# Fitting a nanobody to the chemotaxis protein CheW

An aspartate stands out on this face of the target, a charged side chain beside a largely hydrophobic patch. The target is the chemotaxis protein CheW from a Methylobacteriaceae bacterium, and the binder is a nanobody. All structures and outcomes here are model predictions, and none has been checked by experiment.

Target sequence: MLFLLFRLGDDCYALDCARVVEILPLLAIKKMLQAPPGIAGMLNYHGSLVPIVDLSEVALGRPAEARLSTRIVLARHGEEGREPTLFGMIAENATETLRCEPADFEFREGASNAHPGPLLAGPHGPVQRMDISGLLPASVNAFLSGQPAVR

Starting nanobody: QVQLVETGGGLVQAGGSLRLSCAASGRTFSNSTMAWFRQAPGTEREFVALINRGGRTRYADSVKGRFVISRDNDKNMAYLQMNSLKSEDTAIYYCGAQPVPINVTNPNPDFYDYWGQGTQVTVSS

Predicted starting complex, target first:
């Protein structure tokens, strides 16, 4: 399986690429009035407006740093039994992938407080496996699900 | 689903101490970031302290060195030890929870999905 590596502060995560559509450079995003915190705005992707979440804003309470390694990860969002929608995530240091099996992740005693959930030995230290479906707060998921597609 | 109940509020003289407790029910406590916020009349809800699932803490500048947040995952409890209390600490204190698998250190109340009903803390001079 293929995983995208990215960082939130000092923590490294491995995102399952199964629902990733494309990885883009950090493009200009049109800000939205009245969008909840964590929503950076809208991106025009092939004529459709796509909502963009700032993962650093969600996790850390600050915007992602605008570096060459910061990327927009386009992915499909949706619950089982619903039509999936397209959204983007701004992720820091989103430049490496890791090929491994899900069983290669393991729980580690003594480190659980620093790296909650299954861990994998990555190229730069331990990484935590993440799925898109469990990644975002319920309030952000509700916004993404309630946002109509705009052509 | 997480349900939160705060206890331990009350009236205390300036310079005194209180310990707030937040009892959580539901299967996701050990995976949650727990936070305390407070709100005085006529103000917005203000961040006080958080402890994420990994045990990393963050404090508002106004309470650093006086307040200590902790958690007990076996009892599904979060605690706020408040020392050297001042009259400006008077507020309703709310426990908040964010049950996502990433390490949250976000002080913005809008990122917390679950809330208790609050407990009153009154500091008299």
């Amino acid at each position: 399986m293929l995983f995208l590596l990215f960082r939130l502060g000092d923590d490294c995560y491995a995102l399952d690429c199964a629902r990733v559509v494309e990885i883009l450079p950090l493009l200009a995003i049109k800000k939205m009035l009245q969008a909840p915190p964590g929503i950076a705005g809208m991106l025009n992707y092939h004529g459709s407006l796509v909502p963009i979440v700032d993962l650093s804003e969600v996790a850390l309470g600050r915007p992602a740093e605008a570096r060459l390694s910061t990327r927009i990860v386009l992915a499909r969002h949706g619950e089982e039994g619903r039509e999936p929608t397209l959204f983007g995530m701004i992720a820091e240091n989103a430049t490496e992938t890791l090929r491994c099996e899900p069983a290669d992740f393991e729980f580690r005693e003594g480190a659980s407080n620093a790296h909650p959930g299954p861990l994998l030995a990555g190229p730069h230290g331990p990484v935590q496996r993440m799925d898109i479906s469990g990644l975002l707060p319920a309030s952000v998921n509700a916004f993404l699900s309630g946002q109509p597609a705009v052509r | 689903q997480v349900q939160l109940v705060e206890t331990g509020g009350g009236l205390v003289q300036a310079g005194g101490s209180l310990r707030l407790s937040c009892a959580a029910s539901g299967r996701t406590f050990s995976n949650s970031t727990m936070a305390w916020f407070r709100q005085a009349p006529g103000t917005e809800r203000e961040f006080v302290a958080l402890i994420n699932r990994g045990g990393r803490t963050r404090y508002a500048d106004s309470v650093k060195g006086r307040f200590v947040i902790s958690r007990d995952n076996d009892k599904n409890m979060a605690y706020l030890q408040m020392n050297s209390l001042k009259s400006e600490d008077t507020a309703i204190y709310y426990c908040g929870a964010q049950p996502v698998p990433i390490n949250v250190t976000n002080p913005n109340p809008d990122f917390y999905d679950y809330w208790g009903q609050g407990t009153q803390v009154t500091v008299s001079s």

Numbering runs sequentially along each chain and follows no antibody scheme. The aspartate is target D11, which pairs with R56 in the nanobody's CDR2 loop, while CDR3 makes most of the other contacts. Each round mutates the best nanobody so far, called the incumbent.

## The rim at target A138 and P37

Q: Round 1 makes D113L. Binder D113, in CDR3, rests against target A138 and hydrogen-bonds to its backbone. Is the variant predicted to bind worse than the incumbent?

A: Yes, worse, so the starting design stays. L113 finds no steady contact, and binder P101 loses its backbone bond to target Q128. The likely cause is that leucine's side chain cannot hydrogen-bond.

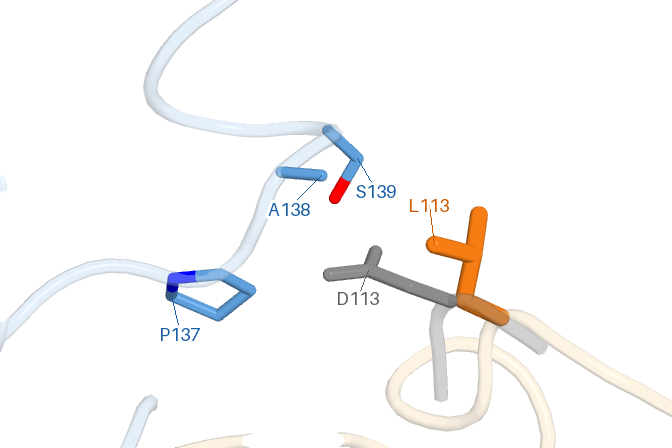
D113L beside target P137, A138 and S139, with the old side chain gray, the new one orange and target residues blue. Here and below, any dashes link polar atoms that lie close in one sampled model; the text counts only contacts that most of the models share.

Q: Round 2 makes D110A, at a CDR3 aspartate that leans on target P37. Would swapping the incumbent for this variant improve predicted binding?

A: Yes, an improvement, and D110A is carried forward. A110 touches the same proline, so the contacts do not explain the gain. Perhaps it helps to remove a charge from beside a nonpolar ring.

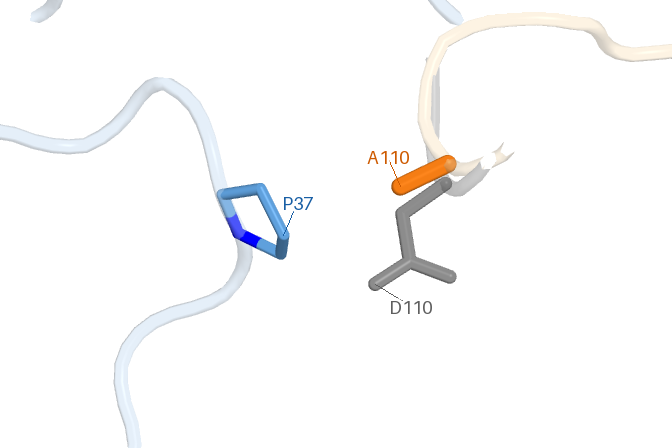
D110A next to target P37.

## The hydrophobic patch and the helix at target A59

Q: Round 3 makes I102F/T105I in CDR3. Binder I102 sits against target L8, Y13 and L135, and T105 shares a backbone hydrogen bond with target A59. Is the binder expected to bind better or worse?

A: Better, and both mutations join the incumbent. F102 keeps those partners and adds target V58, A59 and M130, while I105 keeps the bond and reaches target L60. Binder V100 also settles on target L136 and P137, and A110 gains a backbone bond to target S139. Fuller hydrophobic packing probably helps, though this round cannot divide the credit.

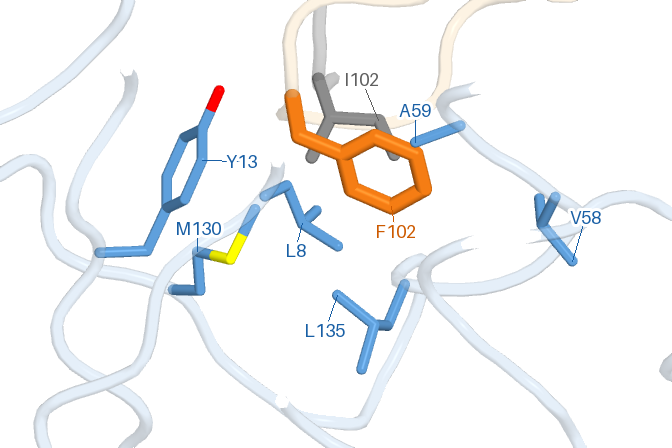
I102F among target L8, Y13, V58, A59, M130 and L135.

Q: Round 4 makes I105P/F111I. Binder I105 holds target A59 and L60, while F111 covers target P37, G38, V58, P137 and V140. Does the variant outperform the incumbent in predicted binding?

A: No, it underperforms badly, and the model cannot place it reliably. Proline lacks a backbone NH and may distort the loop at target A59, while isoleucine offers less surface than phenylalanine. Either could be responsible.

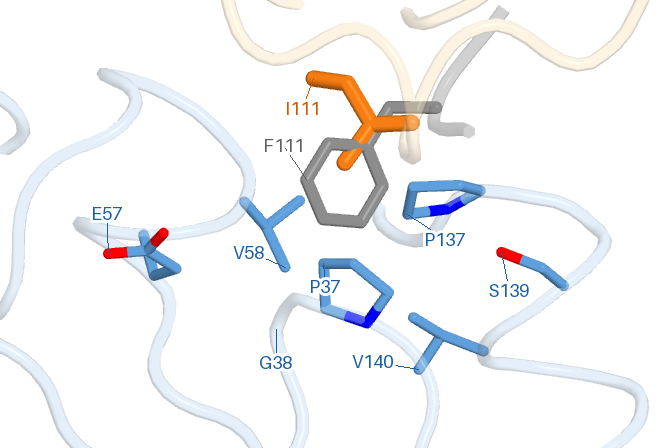
F111I near target P37, G38, V58, P137 and V140.

Q: Round 5 makes I105M, again at the binder residue touching target A59 and L60. Is predicted binding worse than the incumbent's?

A: Yes, worse. M105 keeps the backbone bond but loses target L60, and binder contacts with target L136, S139 and V140 fade, although R56 regains its salt bridge to target D11. The flexible methionine may sit less snugly than branched isoleucine.

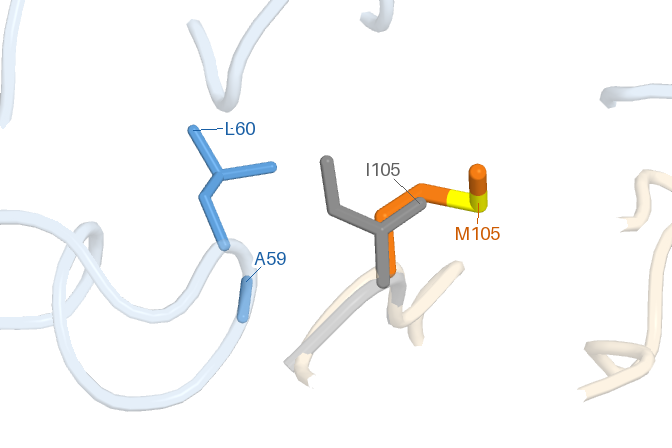
I105M beside target A59 and L60.

Q: Round 6 makes P101G/F102I/A110L. Binder P101 bonds through its backbone to target Q128 and lies on M130 and L135. Binder F102 fills the hydrophobic patch, and A110 meets target P37 and S139. Would adopting this variant improve predicted binding?

A: No, it is a large setback. G101 keeps its bond and adds one to target G134, but loses proline's packing. I102 no longer reaches target V58, and L110 drops the bond to target S139. A looser loop with thinner packing is a plausible combined cause.

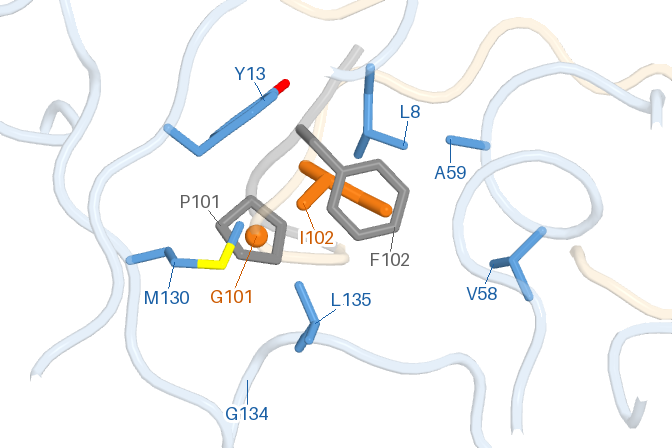
F102I and P101G with target L8, Y13, V58, M130, G134 and L135.

Q: Round 7 makes N106M/F111L/D113M. Binder N106 hydrogen-bonds to the backbone of target E57, V58 and A59, and lies against L60 and G61. Binder F111 spans target P37 to P137, and D113 bonds to target A138. Should modelled binding get better or worse?

A: Far worse, with no dependable binding position. Two hydrogen-bonding side chains and an aromatic ring go at once, so the cause cannot be singled out here.

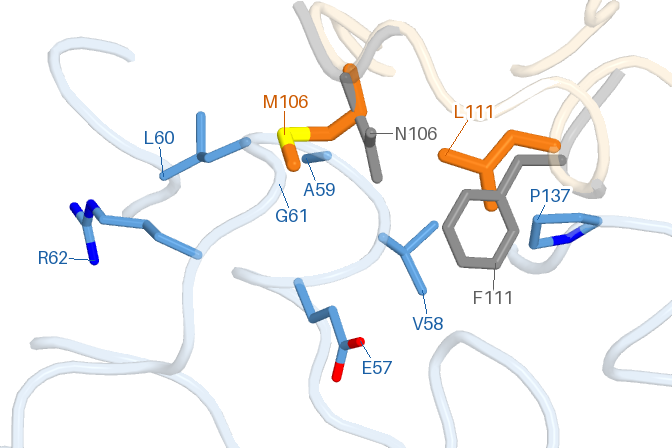
N106M and F111L, laid onto the earlier design's pose, near target E57 through R62 and P137.

Q: Round 8 makes P101A/N106Y/A110Y. Binder P101 lies on target M130 and L135, N106 bonds to the helix backbone, and A110 meets target P37 and S139. Is this variant predicted to outperform the incumbent?

A: No, it falls far short. A101 only grazes the target, and Y106 keeps the backbone bond to target A59 but loses those to E57 and V58. Y110 adds packing on target P36 and S139, which apparently cannot offset these losses.

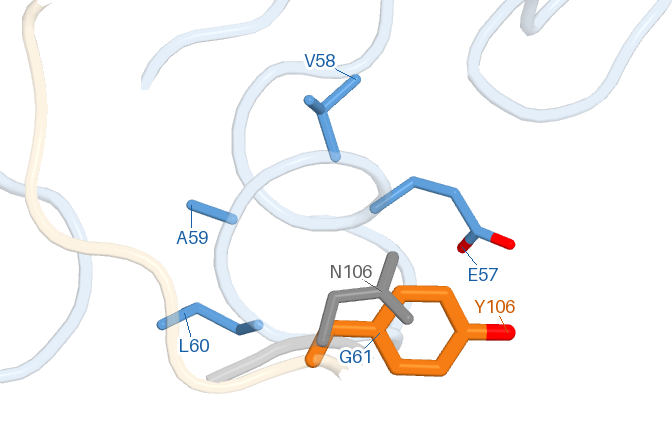
N106Y against target E57, V58, A59, L60 and G61.

## The loop at target P116 and contacts across the site

Q: Round 9 makes R53F/V100I. Binder R53, in CDR2, rests on target P116 and bonds to its backbone, while V100 sits on target L136 and P137. Is the variant expected to bind worse?

A: Yes, far worse. F53 still touches target P116, without the bond, and I100 only brushes its surroundings. Binder F102 loses target V58, and F111 loses target P137. The extra carbon at position 100 may unseat CDR3, though neither mutation is tested alone.

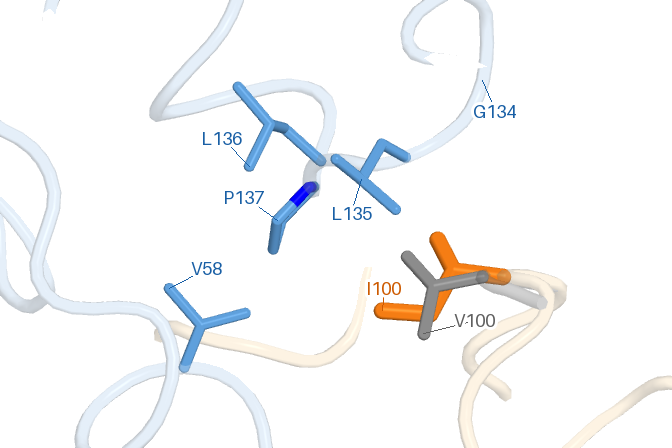
V100I near target V58, G134, L135, L136 and P137.

Q: Round 10 makes R53I/N106W/F111Y. Binder R53 holds target P116, N106 bonds to the helix backbone, and F111 lies between target P37, V58 and P137. Would the swap improve predicted binding?

A: No, it is a severe setback, and no convincing complex emerges. Tryptophan is unlikely to reproduce asparagine's compact bonding, and tyrosine brings a hydroxyl to nonpolar surroundings. Their shares, and that of R53I, remain unknown.

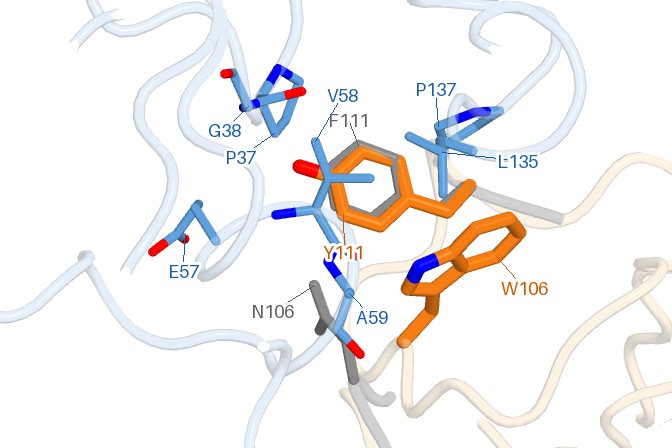
F111Y and N106W with target P37, G38, E57, V58, A59 and P137.

Q: Round 11 makes N103K/I105Y/A110W. Binder N103 hydrogen-bonds to target D11 and, through its backbone, to Y13. Binder I105 meets target A59 and L60, and A110 meets target P37 and S139. Is predicted binding better or worse?

A: Neither, it should be similar, and the incumbent stays. K103 forms a salt bridge with target D11, and W110 adds packing on target P36 and S139 and another bond to S139. Y105 loses target L60. Gains and losses may cancel, but there is evidently room for bulk at binder position 110.

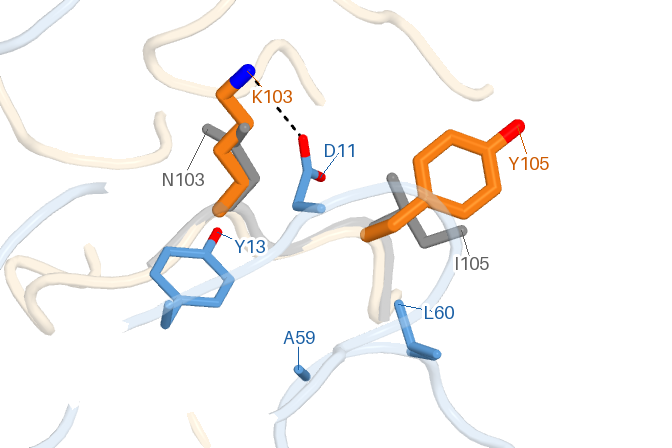
N103K and I105Y with target D11, Y13, A59 and L60.

Q: Round 12 makes N106M alone, replacing the binder asparagine that bonds to the backbone of target E57, V58 and A59. Does the variant outperform the incumbent in the model?

A: No, it does far worse and cannot be placed with confidence. This mutation alone could therefore account for round 7. Asparagine's amide probably caps exposed backbone groups at the helix end, a job that methionine, tyrosine and tryptophan all seem unable to do.

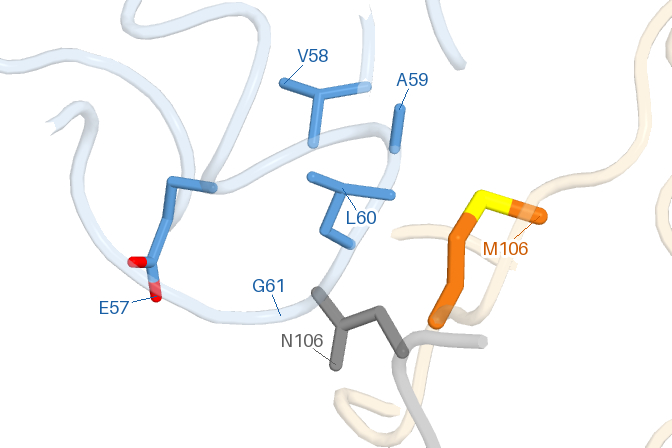
N106M near target E57, V58, A59, L60 and G61.

Q: Round 13 makes R53Q/G54S/Q98F. Binder R53 bonds to and rests on target P116, G54 has no steady contact, and Q98 in CDR3 skims target P137. Is the variant predicted to be worse?

A: No, it is better, and all three mutations are carried forward. F98 packs against target V58 and P137, Q53 stays on target P116 without the bond, and S54 grazes target N113. Binder R56 regains its salt bridge to target D11. The new aromatic packing is an appealing explanation, but it is not isolated.

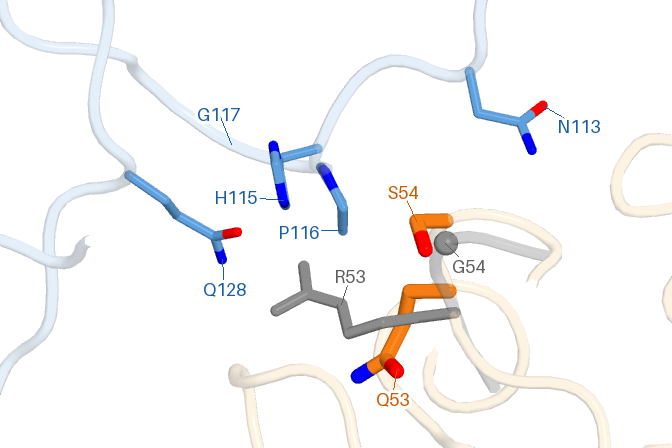
R53Q and G54S near target N113, H115, P116, G117 and Q128.

Q: Round 14 makes N31D, at a CDR1 residue in faint contact with target P116. Would switching improve predicted binding?

A: No, it is a lateral change and is not kept. D31 is just as marginal, so the added charge probably has little to interact with.

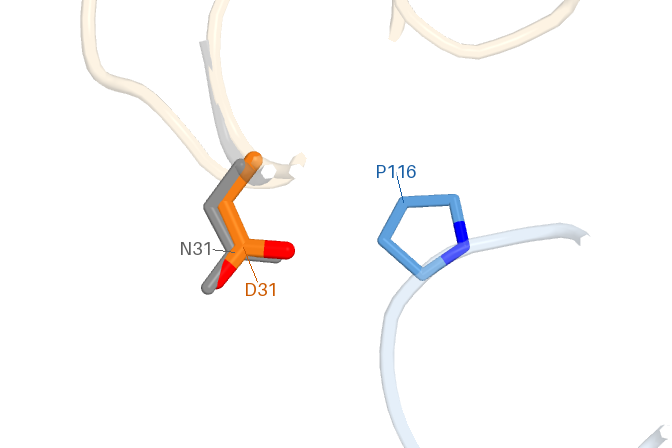
N31D near target P116.

## The patch at target Y13 and the stretch from L135 to A138

Q: Round 15 makes F102I alone. Binder F102 touches target L8, Y13, V58, A59, M130 and L135. Is the binder expected to bind better or worse?

A: Worse, apparently. I102 retains only target L8, Y13 and M130, while binder P101 slips off target L135 and N106 off target L60. The ring seems to span a patch too broad for isoleucine, which supports a role for I102F in round 3.

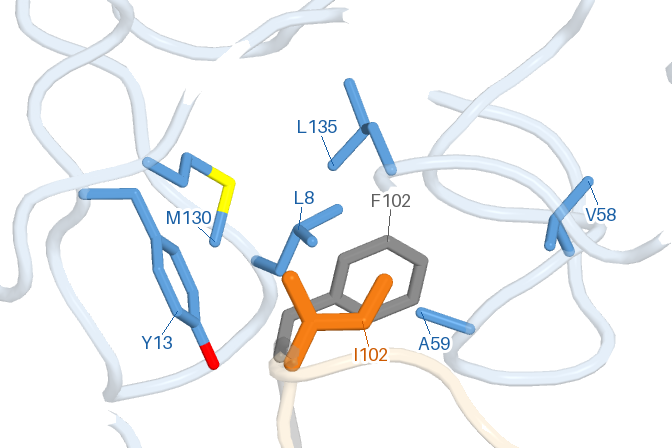
F102I among target L8, Y13, V58, A59, M130 and L135.

Q: Round 16 makes S30Y/F98Y/V100T. Binder S30, in CDR1, grazes target P116. Binder F98 lies on target V58 and P137, and V100 on target L136 and P137. Is the variant predicted to outperform the incumbent?

A: No, it underperforms by a wide margin. Y30 and Y98 touch what their predecessors did, but T100 trades its packing for a bond to the backbone of target L135. As in round 9, binder F102 loses target V58. Position 100 may need both valine's size and its nonpolar character, though the other mutations could contribute.

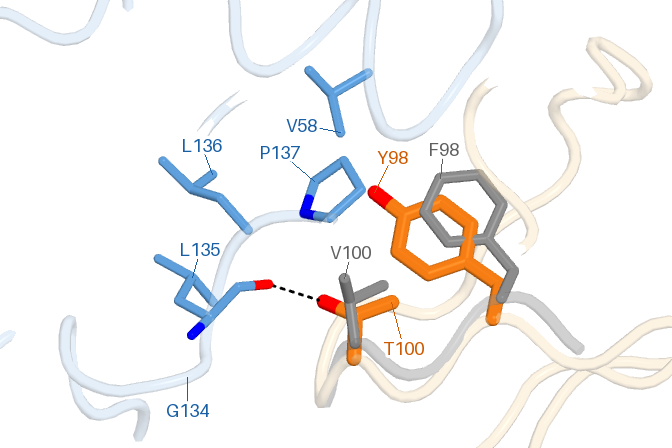
V100T and F98Y with target V58, G134, L135, L136 and P137.

Q: Round 17 makes D113L in the current incumbent, where binder D113 touches target P137 and A138 and bonds to the A138 backbone. Is predicted binding worse?

A: Yes, worse, and the incumbent stays. L113 touches target A138 but loses the bond and P137, and binder V100 loses target L136. Together with round 1, this suggests that the polar bond is worth more than added hydrophobic surface.

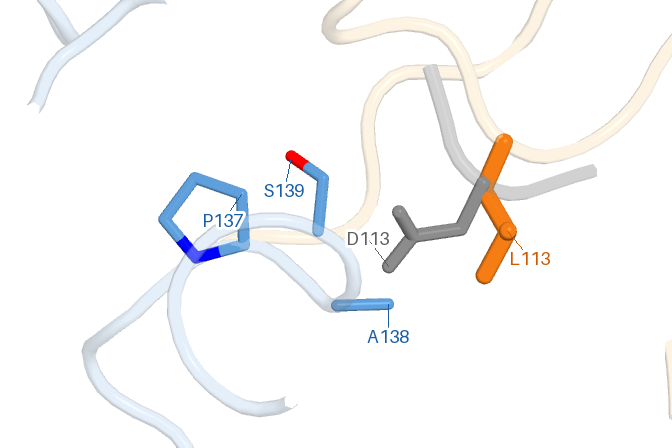
D113L beside target P137, A138 and S139.

## What CheW wants from a binder

The best design is the round 13 nanobody, carrying R53Q/G54S/Q98F/I102F/T105I/D110A. It is predicted to bind far better than the start, with a confidently modelled interface.

Final nanobody: QVQLVETGGGLVQAGGSLRLSCAASGRTFSNSTMAWFRQAPGTEREFVALINQSGRTRYADSVKGRFVISRDNDKNMAYLQMNSLKSEDTAIYYCGAFPVPFNVINPNPAFYDYWGQGTQVTVSS

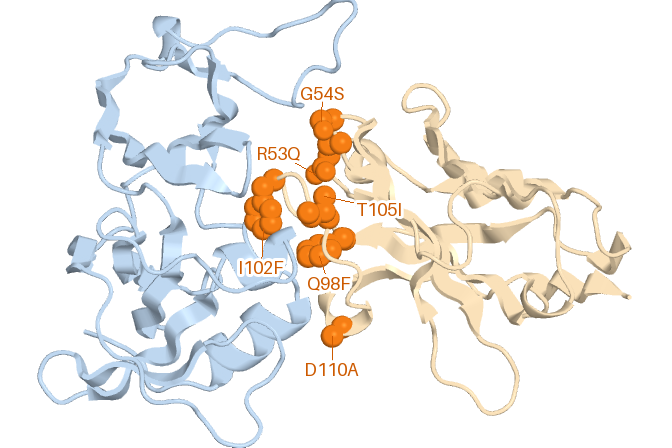
The final complex, with the target pale blue, the binder pale orange and side chains that differ from the start as orange spheres.

The predictions favor a CDR3 with a hydrophobic core. Binder F102 spans the patch around target Y13, V58 and M130, and isoleucine at 105 reaches target L60. Binder F98, V100, P101 and F111 complete the packing, although these four are only ever changed alongside other residues.

They also favor polar anchors on the target's backbone, with binder N106 at the helix around target V58 and D113 at target A138. Binder R56 and N103 give target D11 charged and polar partners. At binder position 110, alanine is preferred to aspartate, while the remote position 31 accepts aspartate with little effect.

In these models, the clearest things to avoid are hydrophobic replacements for N106 or D113, isoleucine at 102 and methionine at 105. Proline at 105 and changes to V100, P101 or F111 also call for caution, since every variant carrying one is predicted to bind far worse.